# Reading a minibinder's interface with a GatB/YqeY protein

A methionine projects from one helix of the target, offering a flexible, oily side chain near two phenylalanines. The target is a GatB/YqeY domain-containing protein from unclassified Dolichocephalovirinae, and its partner is a 65-residue minibinder.

Target sequence: MSTLKDLQDLALQQRKAAAQGDGGEHAVFLAMILSDAAGLAKAQQRSMTDDDAETAIRSTVKAFEKTLAGDEAKGLKPVEPDSDYARKLIAQRDVIAALVPAPLEGHLLAMAIRDAAQATESEISPKGMGKIMGWLNAQYPGRVDGAKVKAVLASGVA

Starting binder: MDREELRERLLHYIKFGKLFNDEEFRERYFGGDIDDVEALKEKYEKILDEHFDEIYEEYEKDKNS

All structures and binding effects here are computed, and only experiments could confirm them. Each step mutates the parent sequence, meaning the best binder so far.

## Helix 1 and its neighbours

What happens when R9Q in helix 1 is combined with Y44V in helix 3?

Prediction: The variant is expected to be a much weaker binder. Binder Arg9 hydrogen-bonds to the backbone of target Lys66 and lies against Thr67 and Leu76, while binder Tyr44 only grazes target Met32. Glutamine may lack the reach, but the variant cannot be placed reliably, so the cause stays open.

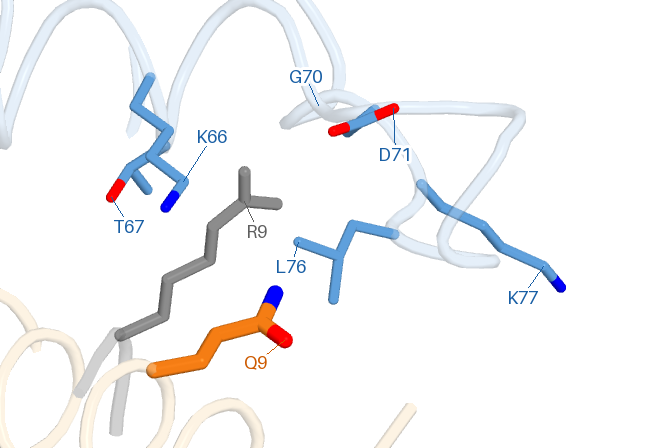
R9Q near target Lys66, Thr67 and Leu76, with the old side chain gray, the new one orange and target residues blue. Here and below, any dashes link polar atoms that lie close in one sampled model; some don't hold up in repeat predictions, and the text doesn't count them.

How about L19Y and F20Q, further along helix 1?

Prediction: A stronger binder is expected, and it becomes the parent sequence. Binder Phe20 rested on target Val28 and Met32; Gln20 meets Val28 and Phe29 and hydrogen-bonds to Lys88 and Gln92. An amide plausibly suits this border between oily and polar surface. Position 19 makes no lasting contact either way, though its contribution cannot be separated.

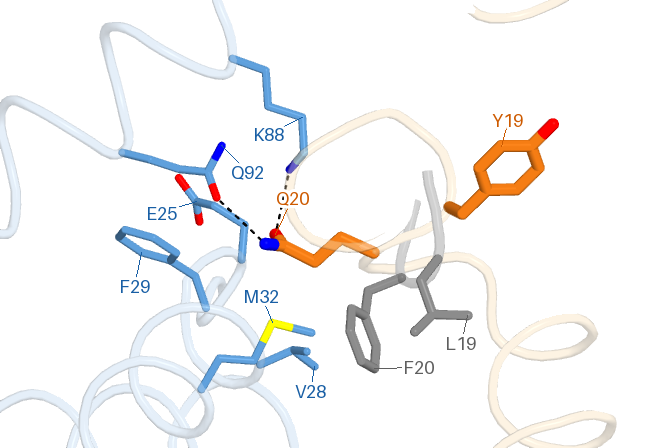
F20Q and L19Y with target Val28, Phe29, Lys88 and Gln92.

What do G17V in helix 1 and E60K in helix 3 do?

Prediction: Together they are expected to give a much weaker binder. Binder Gly17 skims target Tyr85 and Lys88, and binder Glu60 has no consistent partner. Branching in a helix or reversing a charge could each be costly, but no dependable complex emerges to tell us.

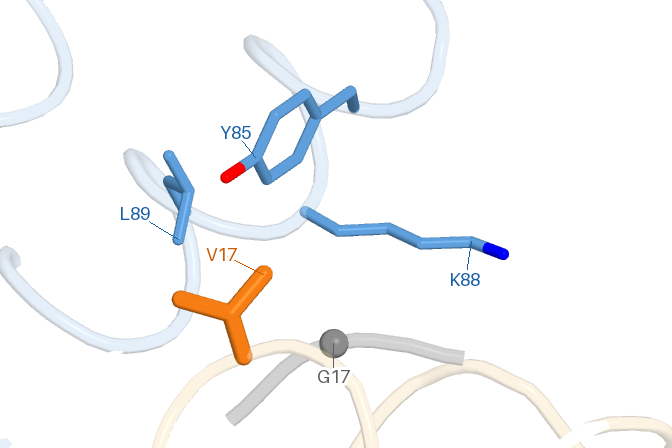
G17V beside target Tyr85, Lys88 and Leu89.

And F16Q alone, in helix 1?

Prediction: We expect a much weaker binder. Binder Phe16 nestles against target Phe29, Met32 and Phe64. Glutamine keeps the backbone hydrogen bond to target Gln92 but leaves that cluster, lying against Tyr85 and Gln92. Lost hydrophobic packing is the likely cost.

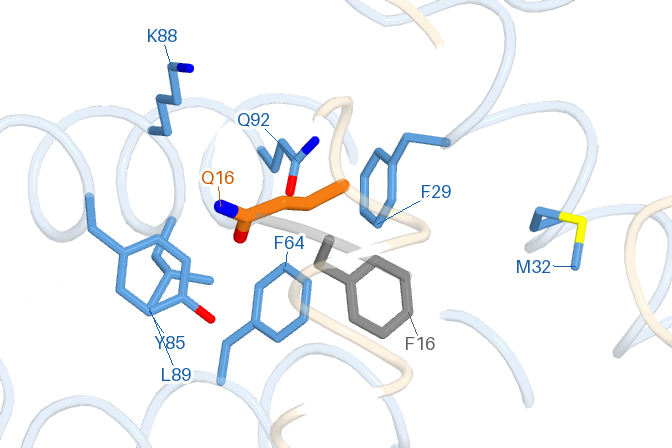
F16Q among target Phe29, Met32, Phe64, Tyr85 and Gln92.

## The end of helix 3

What follows from D62Q, with S65N in the tail?

Prediction: This pair is expected to make a much weaker binder. Binder Asp62 touches target Tyr85 and sits near the like-charged Asp84, which binder Ser65 also brushes. Removing repulsion sounds helpful, yet the variant has no trustworthy placement, and the old contacts do not explain why.

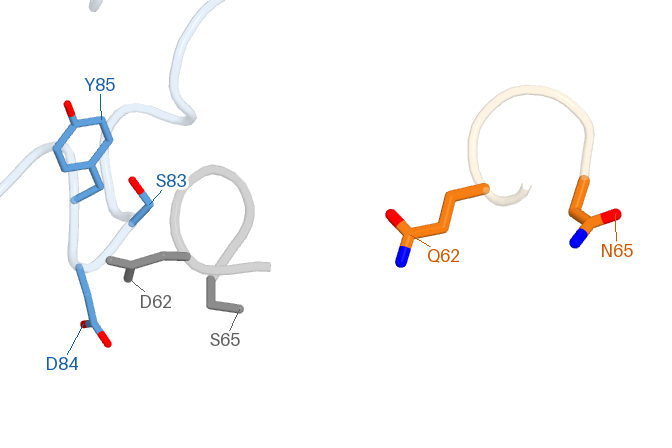
D62Q and S65N, laid onto the parent's pose, near target Ser83, Asp84 and Tyr85.

How does K63H fare?

Prediction: A much weaker binder is expected. Binder Lys63 leans on target Val79, while its backbone hydrogen-bonds to Glu80 and Ser83. Histidine retains only the Val79 contact, suggesting that a side chain can influence how the backbone meets this target loop.

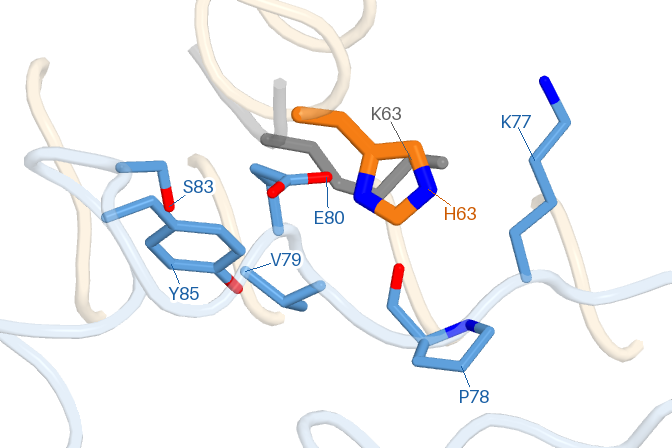
K63H beside target Val79, Glu80 and Ser83.

## The hydrophobic cluster

What if helix 1 carries F16Y and Q20P?

Prediction: The result is expected to be a much weaker binder. No reliable bound arrangement is found. Tyrosine would bring a hydroxyl toward target Phe29 and Phe64, while proline removes the amide that bonds to target Lys88 and Gln92 and may distort the helix. Either could be responsible.

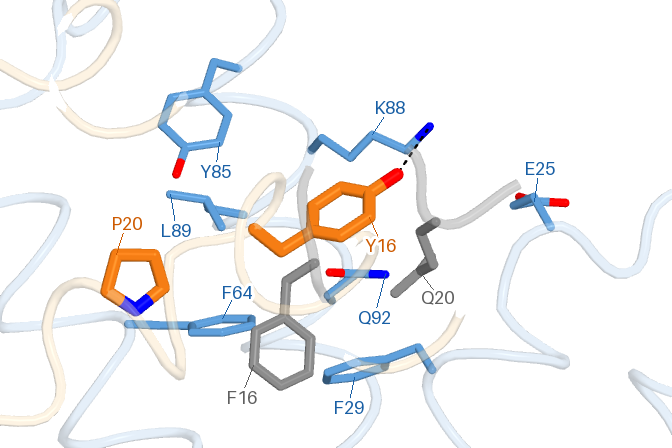
F16Y and Q20P with target Phe29, Phe64, Lys88 and Gln92.

What about F16L, paired with D2V in the opening loop?

Prediction: Here too we expect a much weaker binder. Binder Leu16 keeps target Phe29 and Phe64 and adds Leu89, but loses Met32. Binder Val2 still touches target Lys74, without the earlier backbone hydrogen bond. Leucine may fill the cluster less well than a flat ring, although the two mutations are not separated.

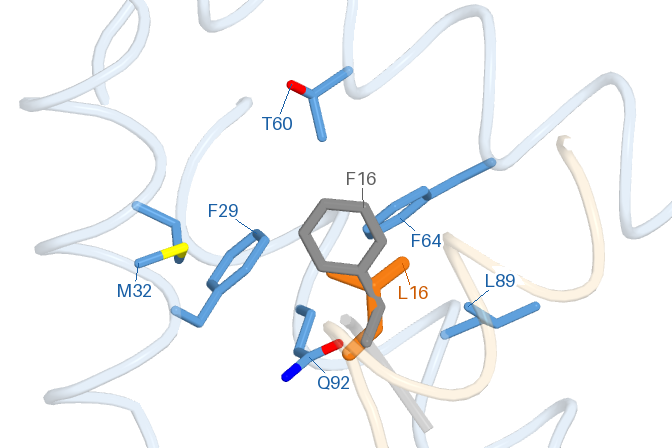
F16L among target Phe29, Met32, Phe64 and Leu89.

Suppose F16N and Q20F move the phenylalanine one turn along the helix?

Prediction: That variant is expected to be a much weaker binder. Binder Asn16 reaches only Phe64 in the target's cluster. Binder Phe20 covers target Val28 and Phe29 but cannot make glutamine's hydrogen bonds. Where the ring sits apparently matters.

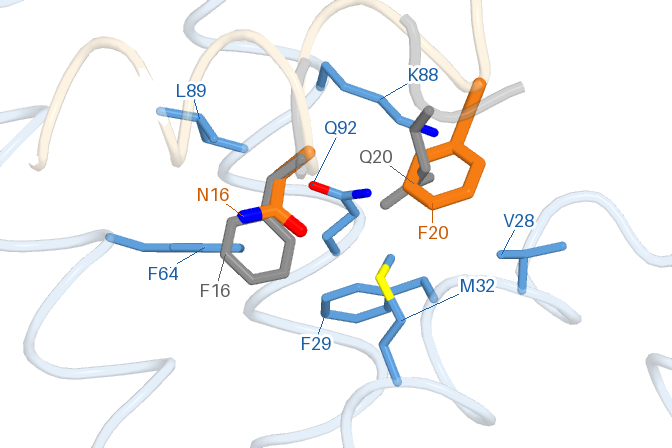
F16N and Q20F with target Val28, Phe29, Met32 and Phe64.

## The earlier turns of helix 1

What comes of R9K, together with N64A in helix 3?

Prediction: A weaker binder is expected. In the current parent sequence, Arg9 hydrogen-bonds to target Thr67; lysine gives that up and rests on Leu76. Binder Asp2 also loses target Lys74, while position 64 remains peripheral. Arginine's guanidinium group may be what is missed, though this pair cannot prove it.

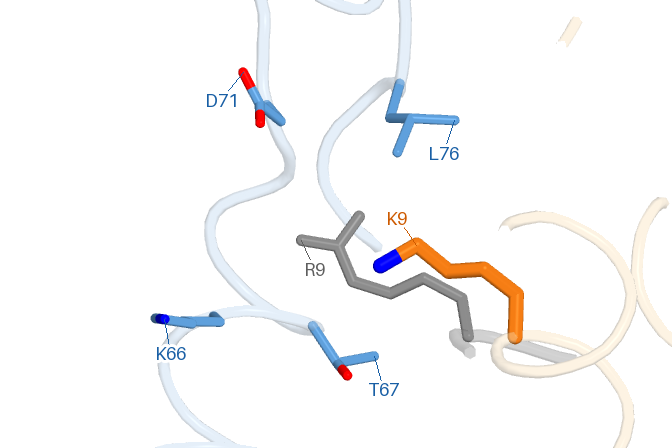
R9K near target Lys66, Thr67 and Leu76.

How does the design respond to H12N?

Prediction: It is expected to be about as strong a binder as before, so the parent sequence stays. Histidine and asparagine both merely brush target Ala63, Thr67 and Tyr85, so there is probably little to lose.

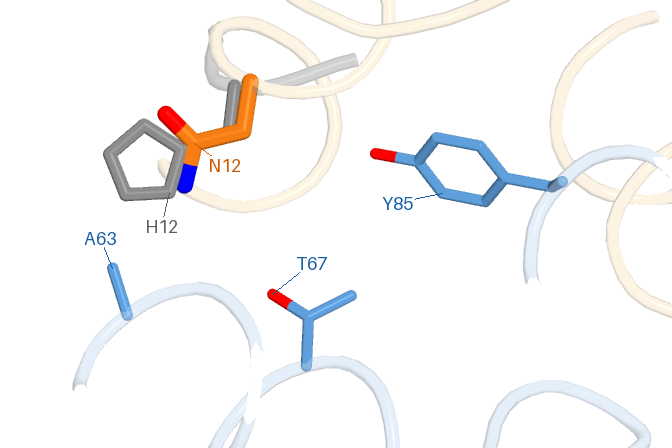
H12N near target Ala63, Thr67 and Tyr85.

What does removing a hydroxyl through Y13F do?

Prediction: We expect a comparable binder, and the mutation is not kept. Either ring lies against target Tyr85, so the hydroxyl seems dispensable. Binder Gln20 loses its hydrogen bond to target Lys88 as other contacts form, suggesting that this bond is replaceable.

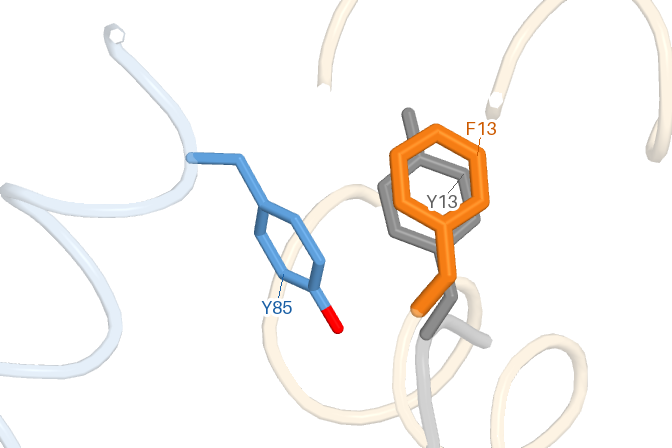
Y13F against target Tyr85.

## The target's loop and flanking helices

What happens with two isoleucines, H12I and K63I?

Prediction: This is expected to be a stronger binder, and both mutations enter the parent sequence. Binder Ile12 settles against target Ala63 and Phe64. Binder Ile63 keeps target Val79 and the backbone bond to Glu80, loses the bond to Ser83, and adds packing with Lys77 and Tyr85. Binder Glu60 also gains a salt bridge to target Lys77. Better nonpolar packing is a plausible cause, but neither mutation can claim the credit alone.

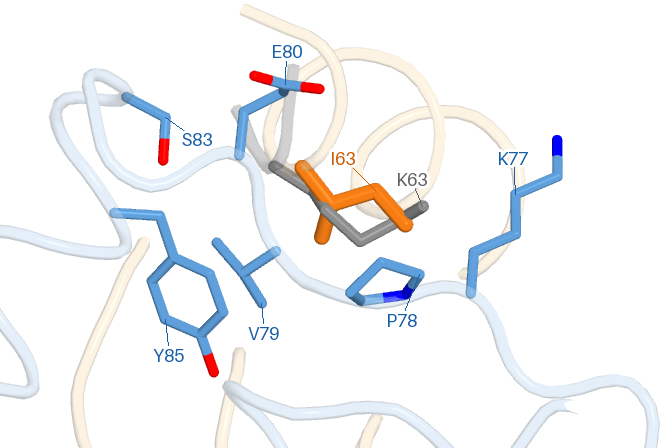
K63I with target Lys77, Val79, Glu80 and Tyr85.

How do K41N and I63M, both in helix 3, compare?

Prediction: Expected binding is about unchanged, and neither is carried forward. Binder Lys41 hydrogen-bonds to target Ser35 and forms a salt bridge with Asp36; asparagine offers a hydrogen bond to Asp36 instead. Binder Met63 loses target Tyr85 but preserves the loop packing and the Glu80 backbone bond, which may suffice.

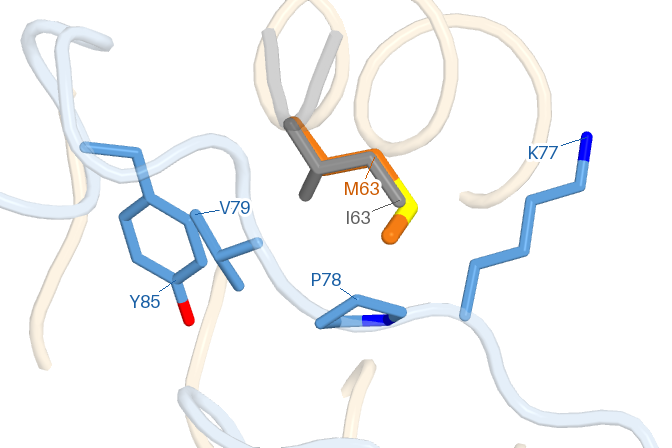
I63M beside target Lys77, Val79 and Tyr85.

And the neighbouring mutation, N64Q?

Prediction: A binder of similar strength is expected, leaving the parent sequence as it is. Both amides hardly reach target Lys77 and Glu80, so the extra length seems to find no use.

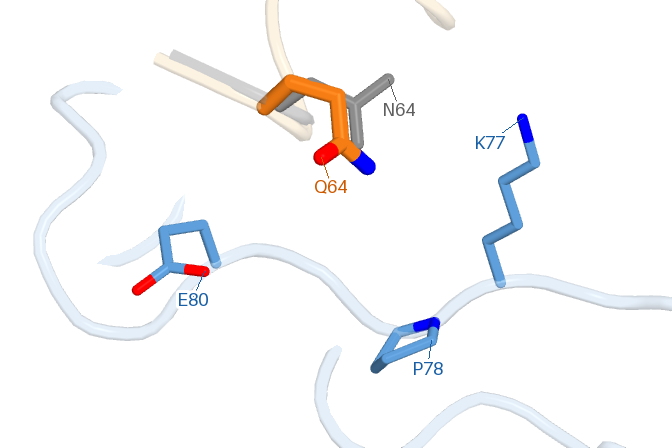
N64Q near target Lys77, Pro78 and Glu80.

What does G17Y do in helix 1?

Prediction: The variant is expected to be a stronger binder, and it becomes the parent sequence. Where glycine made only glancing contact, binder Tyr17 lies against target Asp84, Tyr85 and Lys88 and hydrogen-bonds to Asp84. The ring appears to cover unused surface, outweighing the lost bond between binder Gln20 and target Lys88. The earlier result with G17V and E60K therefore cannot mean that this position requires glycine.

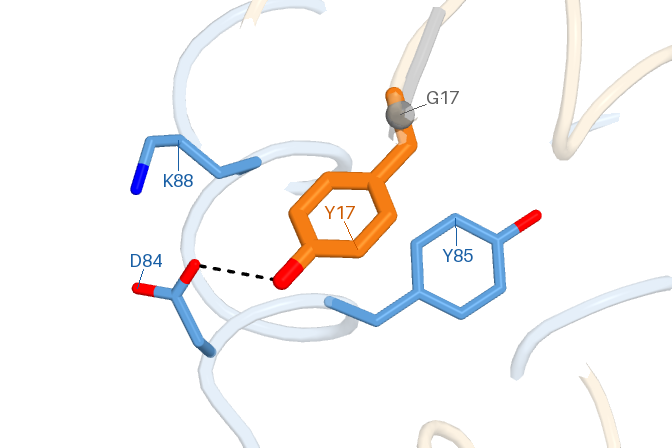
G17Y with target Asp84, Tyr85 and Lys88.

## The whole interface

The best design carries H12I, G17Y, L19Y, F20Q and K63I, and is expected to be a much stronger binder than the starting one.

Final binder: MDREELRERLLIYIKFYKYQNDEEFRERYFGGDIDDVEALKEKYEKILDEHFDEIYEEYEKDINS

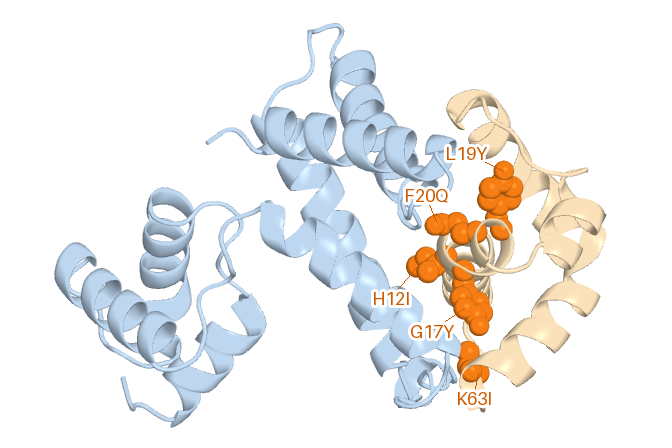
The final complex, with the target pale blue, the binder pale orange and side chains that differ from the start as orange spheres.

So what does this target want? The predictions favor phenylalanine at binder position 16, set against target Phe29, Met32 and Phe64, and tyrosine at 17, spanning target Asp84, Tyr85 and Lys88. From paired mutations, and so less certainly, they favor arginine at 9, isoleucine at 12, a hydrogen-bonding glutamine at 20, and isoleucine or methionine at 63 with its backbone bonded to target Glu80.

Binder position 13 accepts either aromatic ring tried, and positions 41 and 64 tolerate the polar replacements tested. The predictions argue against histidine at 63 and against polar side chains at 16, where the binder meets the target's hydrophobic cluster.